An aspartate on an exposed β-strand marked the binding site on the type I-E CRISPR-associated protein Cas5/CasD from Pyramidobacter. In the starting design, a 94-residue minibinder, a serine, a threonine and an arginine converged on its carboxylate.

Target sequence: MKLLFLRLEGVMQSWGEHSKWDERDSALMPTKSGVVGLLACALGYPRGDMRINELSHKLNMAARADRAGNIMIDFHTVQGMPMLNSEGKKRSGNTITSHRQYLQDASFLVVLSGAEDILENCAAALESPVCPPFLGRKSCPPSLPMIADLNDRYASVEEALEQYPRADRSHGRLMTQREDPAGMAVRMDCLVSSAERRFARRNIIIGNVNPPEVNNS

Starting binder sequence: HRPRNLHKNSPSEDKELAELVAEKLGIKLDRPLERNQSHTADITLKSGRRVRGRLINSKRTGVVFIILDDDDDAPILVVDIDDRDDVERLAKLV

Predicted structure:
């Protein structure tokens, strides 16, 4: 079956399933809303475009943590603006410090399935994006091209996760999450309404695989 | 086309490089920037343009500096800092 393979790799990534101004957590695997968001960016779909929701509905997503990375804390110092109090006197500038979590040095394989024309359009968009795509937050640029491959070499998403060469010369099993209606685990990462920031359930199967190393040829 | 282990600085060497970048760019670090940490601060480039500078001490790739657009956080420049020559080149660019 035809599958689109993405490489999500960079010095930092951030995959939020909800956000608050001082929310510190990142998910440990890419969110479906985040991946659809980067595709929408490449396709030039503006925020709130109904085509984003259609794209999300038409794609199934799986992810493999080829390199899980480490939690990184970003310390952000923001100088506050001088303000006048009720007496008209200038208050001193304030520094606002925030702490946000990112995944440092992670590398994920994302496997997308859906209609062949949709996969081809996404692949073409990633090769010549309207806006540069990012790894969850705009401040998280990729270190590699995001398109890894578009092929029909695998009979299923499961086989692709098991057989697609791992990113590193590493040992051990790699964690996977695969979208499946029979999955007993749930992520709230399918965007329903960006205006309300509402998300739907996505059933997943959590697993592990031991894929081959990259061929030396 | 296969250079391996290009980044070989020790944690103390990368901490020192990060401090040098911060010093050159006028970024105040309240404490040394350890592995798995980053610091984002507002800076003004020589052109007078205001941007956000993000200084990263990566365990895998060492010191990385990112210039982010002030309005939309879009990356303008991403620079790997492997040695003092890289610090000097960055200082000349910005």
């Amino acid at each position: 079956m035809k599958l689109l393979f993405l490489r999500l790799e960079g010095v930092m990534q951030s995959w939020g399933e909800h956000s608050k101004w001082d929310e510190r957590d990142s998910a440990l695997m890419p969110t479906k809303s985040g991946v659809v968001g980067l595709l929408a960016c490449a396709l030039g779909y503006p925020r709130g475009d109904m085509r984003i929701n259609e794209l999300s509905h038409k794609l199934n997503m799986a992810a493999r943590a080829d390199r899980a990375g480490n939690i990184m804390i970003d310390f952000h110092t923001v100088q506050g603006m001088p303000m006048l109090n009720s007496e008209g006197k200038k208050r001193s500038g304030n520094t606002i410090t925030s702490h946000r979590q990112y995944l440092q040095d992670a590398s994920f394989l994302v496997v997308l399935s859906g209609a062949e024309d949709i996969l081809e359009n996404c692949a073409a968009a990633l090769e010549s994006p309207v806006c540069p795509p990012f790894l969850g937050r705009k401040s998280c640029p990729p270190s590699l091209p995001m398109i890894a491959d578009l092929n029909d070499r695998y009979a299923s998403v499961e086989e692709a996760l098991e057989q697609y060469p791992r990113a590193d010369r590493s040992h051990g099993r790699l964690m996977t999450q695969r979208e499946d209606p029979a999955g007993m685990a749930v992520r709230m990462d399918c965007l329903v309404s960006s205006a309300e920031r509402r998300f739907a359930r996505r059933n997943i199967i959590i697993g592990n695989v031991n894929p081959p190393e990259v061929n030396n040829s | 086309h296969r250079p391996r282990n290009l980044h070989k600085n020790s944690p103390s060497e990368d901490k020192e490089l990060a401090e040098l970048v911060a010093e050159k760019l006028g970024i105040k670090l309240d404490r040394p920037l350890e592995r798995n940490q980053s610091h984002t601060a507002d800076i003004t480039l020589k052109s007078g343009r205001r941007v956000r500078g993000r200084l990263i001490n990566s365990k895998r790739t060492g010191v990385v500096f990112i210039i982010l657009d002030d309005d939309d956080d879009a990356p303008i420049l991403v620079v790997d800092i492997d040695d003092r020559d890289d610090v000097e080149r960055l200082a000349k660019l910005v």

Every structure and every verdict on binding below came from computation, not experiment. Each mutant was compared with the parent sequence, the best design up to that point.

## Mutant 1: H39L

Leucine replaced His39, which lay in the binder's first strand and grazed target Asp74, Phe75 and Thr77. Computed binding was essentially unchanged, and histidine stayed. The leucine rested against target Phe75 and Thr77, but this added nonpolar contact brought no evident benefit.

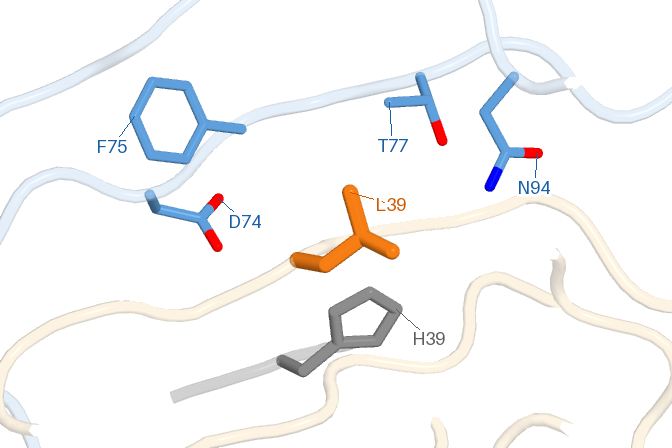
H39L beside target Asp74, Phe75, Thr77 and Asn94, with the old side chain gray, the new one orange and target residues blue. Dashes in these pictures mark polar contacts in a single prediction; the text counts only contacts that most of the models share.

## Mutant 2: P75V

Binder Pro75, a loop residue lying against target Pro141, became valine. The result was a predicted gain, and this mutant became the parent sequence. Valine reached target Ser139 as well as Pro141, so its branched side chain probably covered that loop better, although binder Ser38 lost a backbone hydrogen bond to target Ile73.

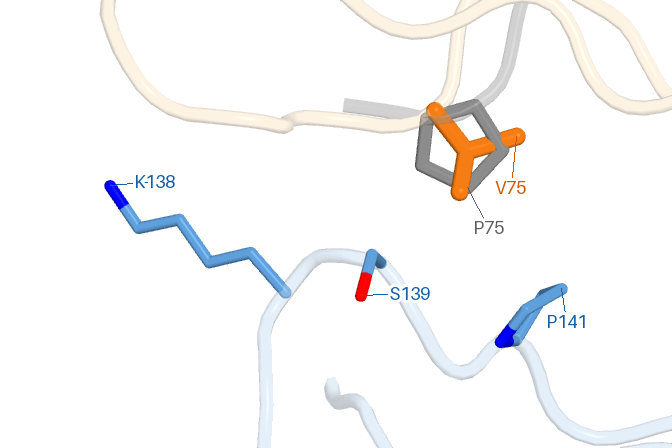
P75V with target Lys138, Ser139 and Pro141.

## Mutant 3: N36S

Serine replaced first-strand Asn36, which contacted target Asn70 and Gln104. The mutant ranked higher and was carried forward. Ser36 hydrogen-bonded to both residues, and the backbones of binder Ser36 and Ser38 paired with target Ile73. The shorter polar side chain may have let the two strands settle together.

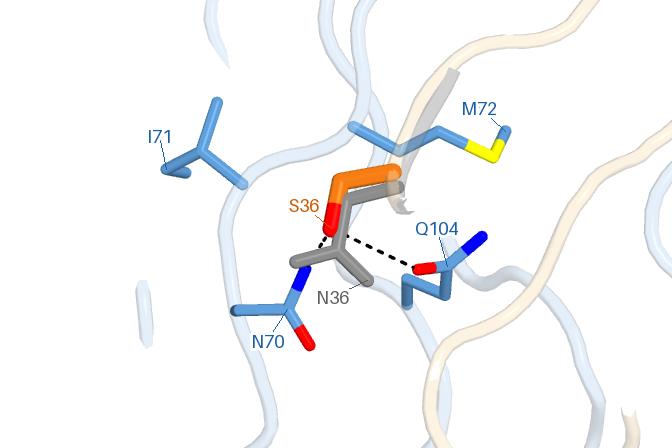
N36S with target Asn70, Ile71, Met72 and Gln104.

## Mutant 4: S36L and I66Q

Binder Ser36, bonded to target Asn70, Ile73 and Gln104, became leucine, while third-strand Ile66, resting on target Pro141, became glutamine. The pair scored far below the parent sequence and was discarded. No reliable complex was modelled. Lost hydrogen bonding at one position or lost nonpolar contact at the other could have been responsible.

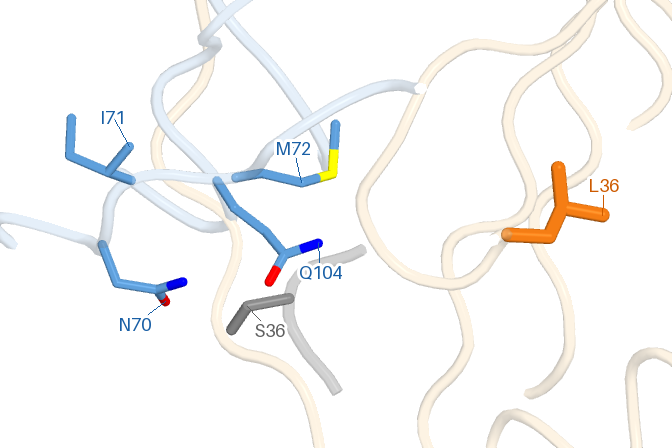
S36L laid onto the earlier design's pose, with target Asn70, Ile71, Met72 and Gln104.

## Mutant 5: K59N and R60Y

In a binder loop, Lys59 became asparagine and Arg60 became tyrosine. The lysine had brushed target Asn70, Gln104 and Asp105; the arginine had lain against target Arg67 and Asp105 and formed a salt bridge with Asp168. Computed binding went down, and neither replacement was kept. Asn59 hydrogen-bonded to target Asn70, while Tyr60 preserved the packing without the salt bridge. Losing that bridge may have outweighed relief from the like charge of Arg67, but the replacements were not tested separately.

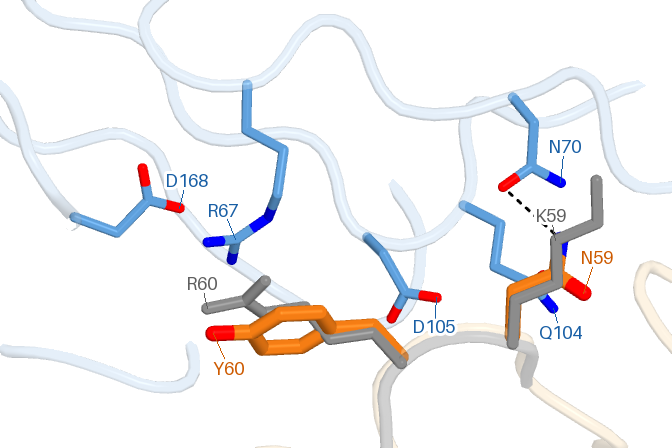
K59N and R60Y with target Arg67, Asn70, Gln104, Asp105 and Asp168.

## Mutant 6: R54H

Histidine replaced second-strand Arg54, which touched target Met12, formed a salt bridge with Asp74 and hydrogen-bonded to Ser139. A large predicted loss ruled it out. The binder could not be placed with confidence, plausibly because histidine lacked arginine's reach and dependable positive charge.

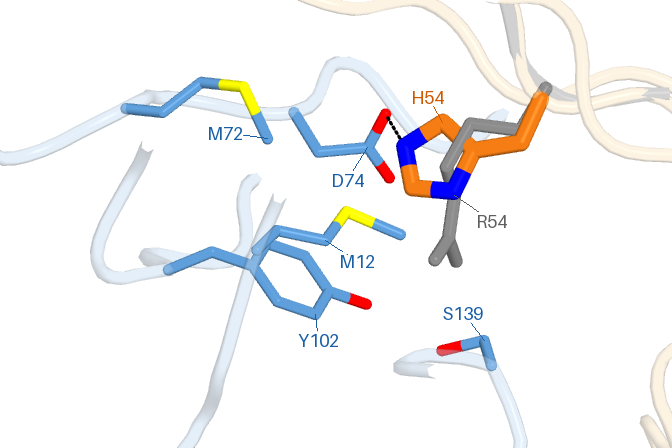
R54H with target Met12, Met72, Asp74, Tyr102 and Ser139.

## Mutant 7: H39F

Binder His39, by now hydrogen-bonded to target Thr77, became phenylalanine. This mutant ranked lower and was set aside. The ring lay against target Phe75 and Thr77, a contact that perhaps failed to repay the lost hydrogen bond.

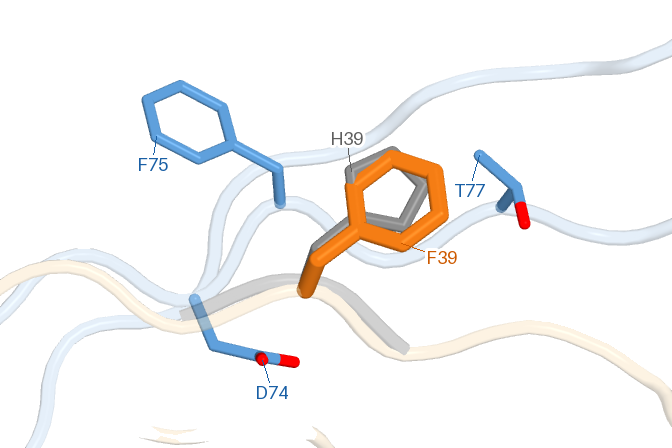
H39F with target Asp74, Phe75 and Thr77.

## Mutant 8: H39S

The same His39, with its bond to target Thr77, was changed to serine. Computed binding fell sharply, and the parent sequence stood. The model offered no trustworthy arrangement of the chains. Since leucine had been tolerated earlier, serine may simply have been too small to support this stretch of strand.

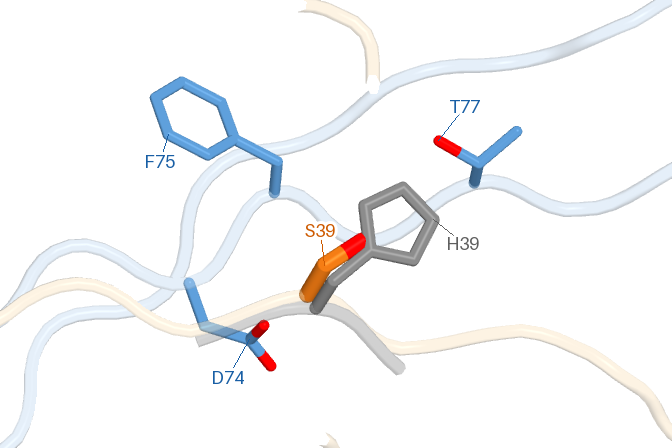
H39S with target Asp74, Phe75 and Thr77.

## Mutant 9: A74F

Phenylalanine replaced binder Ala74, a loop residue in faint contact with target Lys138. The replacement was expected to hurt binding and was dropped. The ring leaned on Lys138, whose salt bridge with binder Asp72 disappeared, suggesting that bulk had displaced a more useful charge pair.

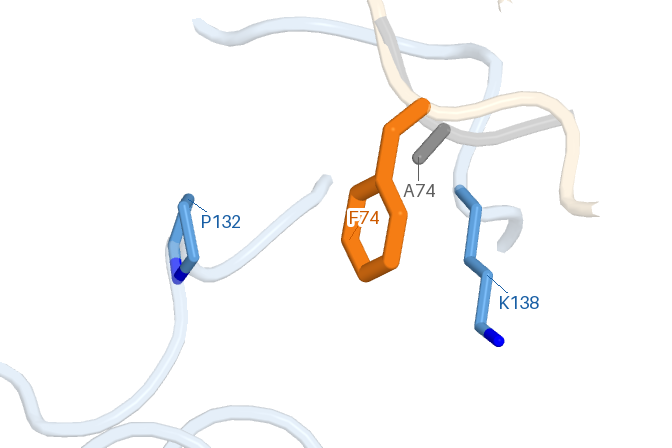
A74F with target Pro132 and Lys138.

## Mutant 10: H39F and A41G

In the first strand, His39, hydrogen-bonded to target Thr77, became phenylalanine, and Ala41, which skimmed the same threonine, became glycine. Together they scored above the parent sequence, and both were adopted. Neither new residue made much contact, but binder Thr40 and Arg52 gained hydrogen bonds to target Thr77, and binder Leu33 met target Phe75. Because H39F alone had ranked lower, glycine apparently helped in this combination, perhaps by letting the strand adjust. A41G was not tested alone.

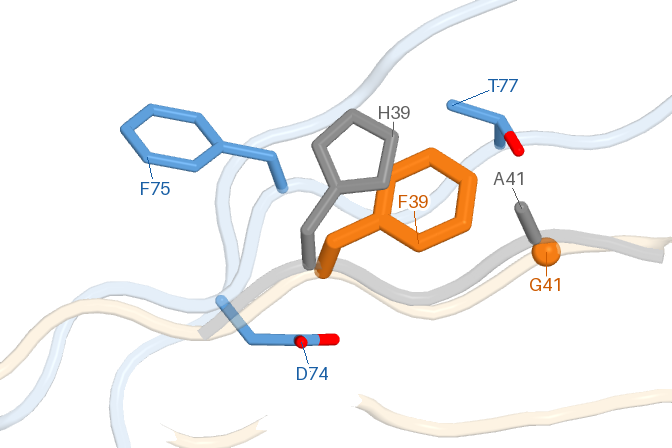
H39F and A41G with target Asp74, Phe75 and Thr77.

## Mutant 11: V64I

Third-strand Val64, only just in reach of target Val11, was enlarged to isoleucine. The mutant ranked far lower and was rejected. Binder Ile64 and Pro3 now touched Val11, while binder Ile56 lost contact with it. The extra carbon may have crowded this patch, though the contacts hardly explained so large an effect.

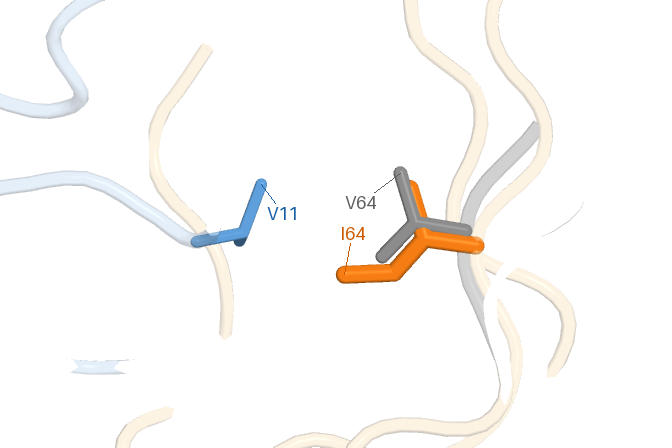
V64I with target Val11.

## Mutant 12: I66Q

Binder Ile66, seated on target Pro141, became glutamine, this time alone. The predicted loss was large, so isoleucine remained. Gln66 found no stable partner on the target, and binder Leu68 lost contact with target Ser139. A polar amide probably suited the proline ring poorly. This replacement could have accounted for mutant 4, leaving the effect of S36L unknown.

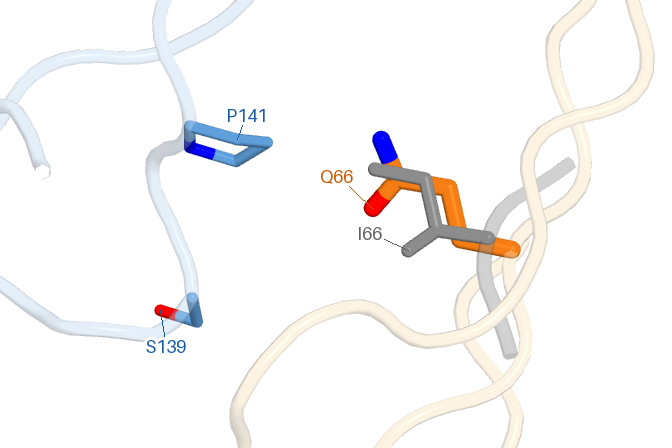
I66Q with target Ser139 and Pro141.

## Mutant 13: D73N

Asparagine replaced binder Asp73, a loop residue at the fringe of target His76, Lys138 and Ser139. Computed binding went up, giving a new parent sequence. Asn73 merely grazed Lys138, so local contacts did not explain the gain. Elsewhere, binder Lys59 engaged target Asn70 and Asp105, and binder Thr61 reached target Val11.

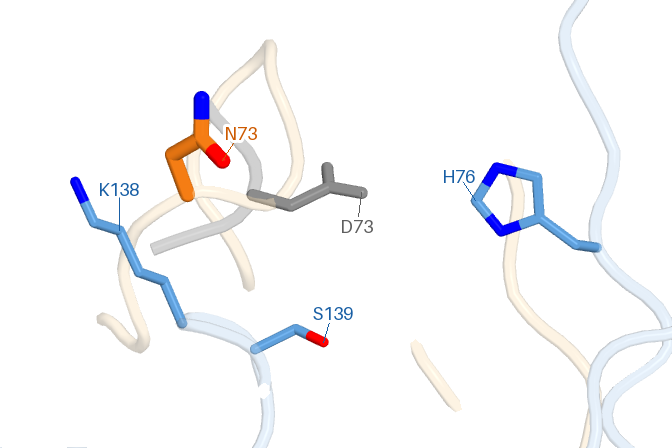
D73N with target His76, Lys138 and Ser139.

## Mutant 14: R54M

Binder Arg54, which at this stage lay on target Met12 and hydrogen-bonded to Tyr102 and Ser139, became methionine. The mutant scored far below the parent sequence and was not retained. Methionine fitted against target Met12, Asp74 and Tyr102 but made neither hydrogen bond. Together with R54H, this suggested that the position needed both length and a polar, charged tip.

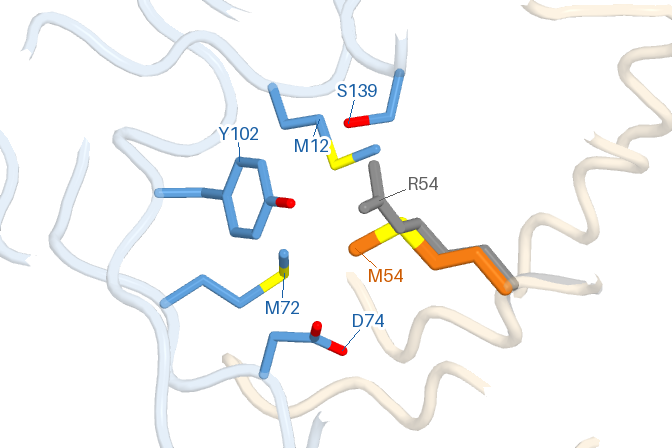
R54M with target Met12, Met72, Asp74, Tyr102 and Ser139.

## Mutant 15: I56R

Arginine replaced second-strand Ile56, which nestled among target Val11, Met12 and Met72. The replacement was expected to hurt binding severely and was discarded. No dependable binding geometry emerged, probably because this nonpolar patch could not accommodate a long, charged side chain.

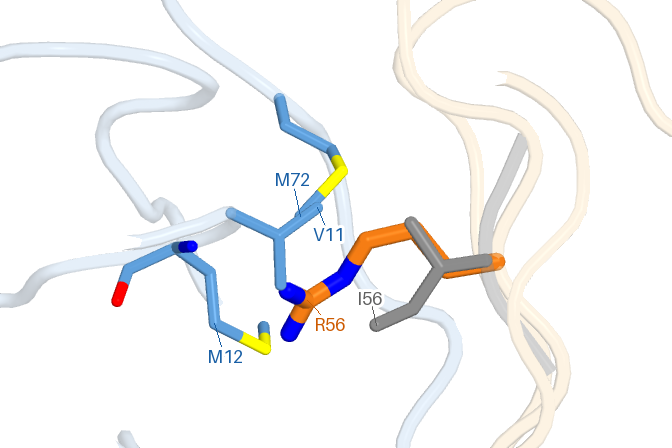
I56R laid onto the earlier design's pose, with target Val11, Met12 and Met72.

## Mutant 16: T40S

Serine replaced first-strand Thr40, which hydrogen-bonded to target Asp74, touched His76 and paired with the backbone of Phe75 and Thr77. Computed binding dropped steeply, and threonine was kept. The binder's placement became uncertain. Serine retained the hydroxyl, so threonine's methyl group likely mattered, through packing or the preference of β-branched residues for strands.

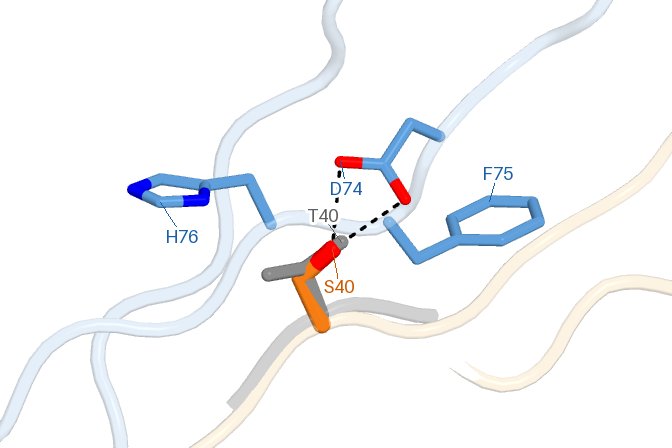
T40S with target Asp74, Phe75 and His76.

## Final design and site preferences

The best design was mutant 13, which carried N36S, H39F, A41G, D73N and P75V. It ranked far higher than the starting design, and its interface was predicted with confidence.

Final binder sequence: HRPRNLHKNSPSEDKELAELVAEKLGIKLDRPLERSQSFTGDITLKSGRRVRGRLINSKRTGVVFIILDDDDNAVILVVDIDDRDDVERLAKLV

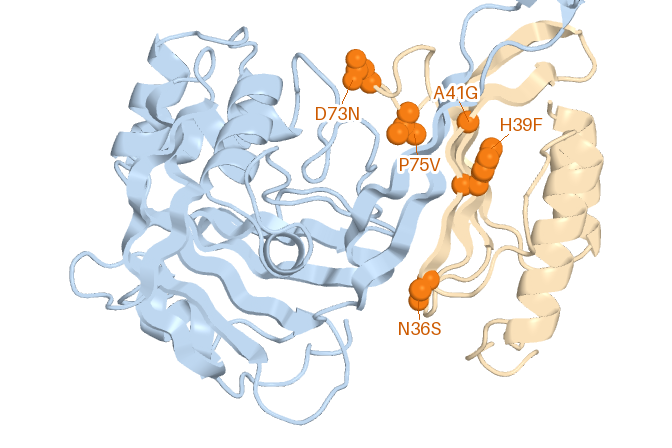
The final complex, with the target pale blue, the binder pale orange and side chains that differ from the start as orange spheres.

The predictions favored a binder strand paired with the target backbone from Ile73 to Thr77. Along it, binder Ser36 bonded to target Gln104, while binder Ser38 and Thr40 offered hydroxyls to target Asp74. Branched nonpolar side chains suited the neighboring patches: binder Ile56 on target Val11, Met12 and Met72, and binder Ile66, Leu68 and Val75 over target Ser139 and Pro141. Binder Arg54 supplied long-reaching hydrogen bonds to target Tyr102 and Ser139, and binder Arg60 paired with target Asp168.

The predictions disfavored charge at binder position 56, an amide at 66, histidine or methionine at 54, serine at 39 or 40, and added bulk at 64 or 74. Phenylalanine at 39 was favored only alongside glycine at 41. In general, new packing was not expected to help when it came at the cost of an established contact.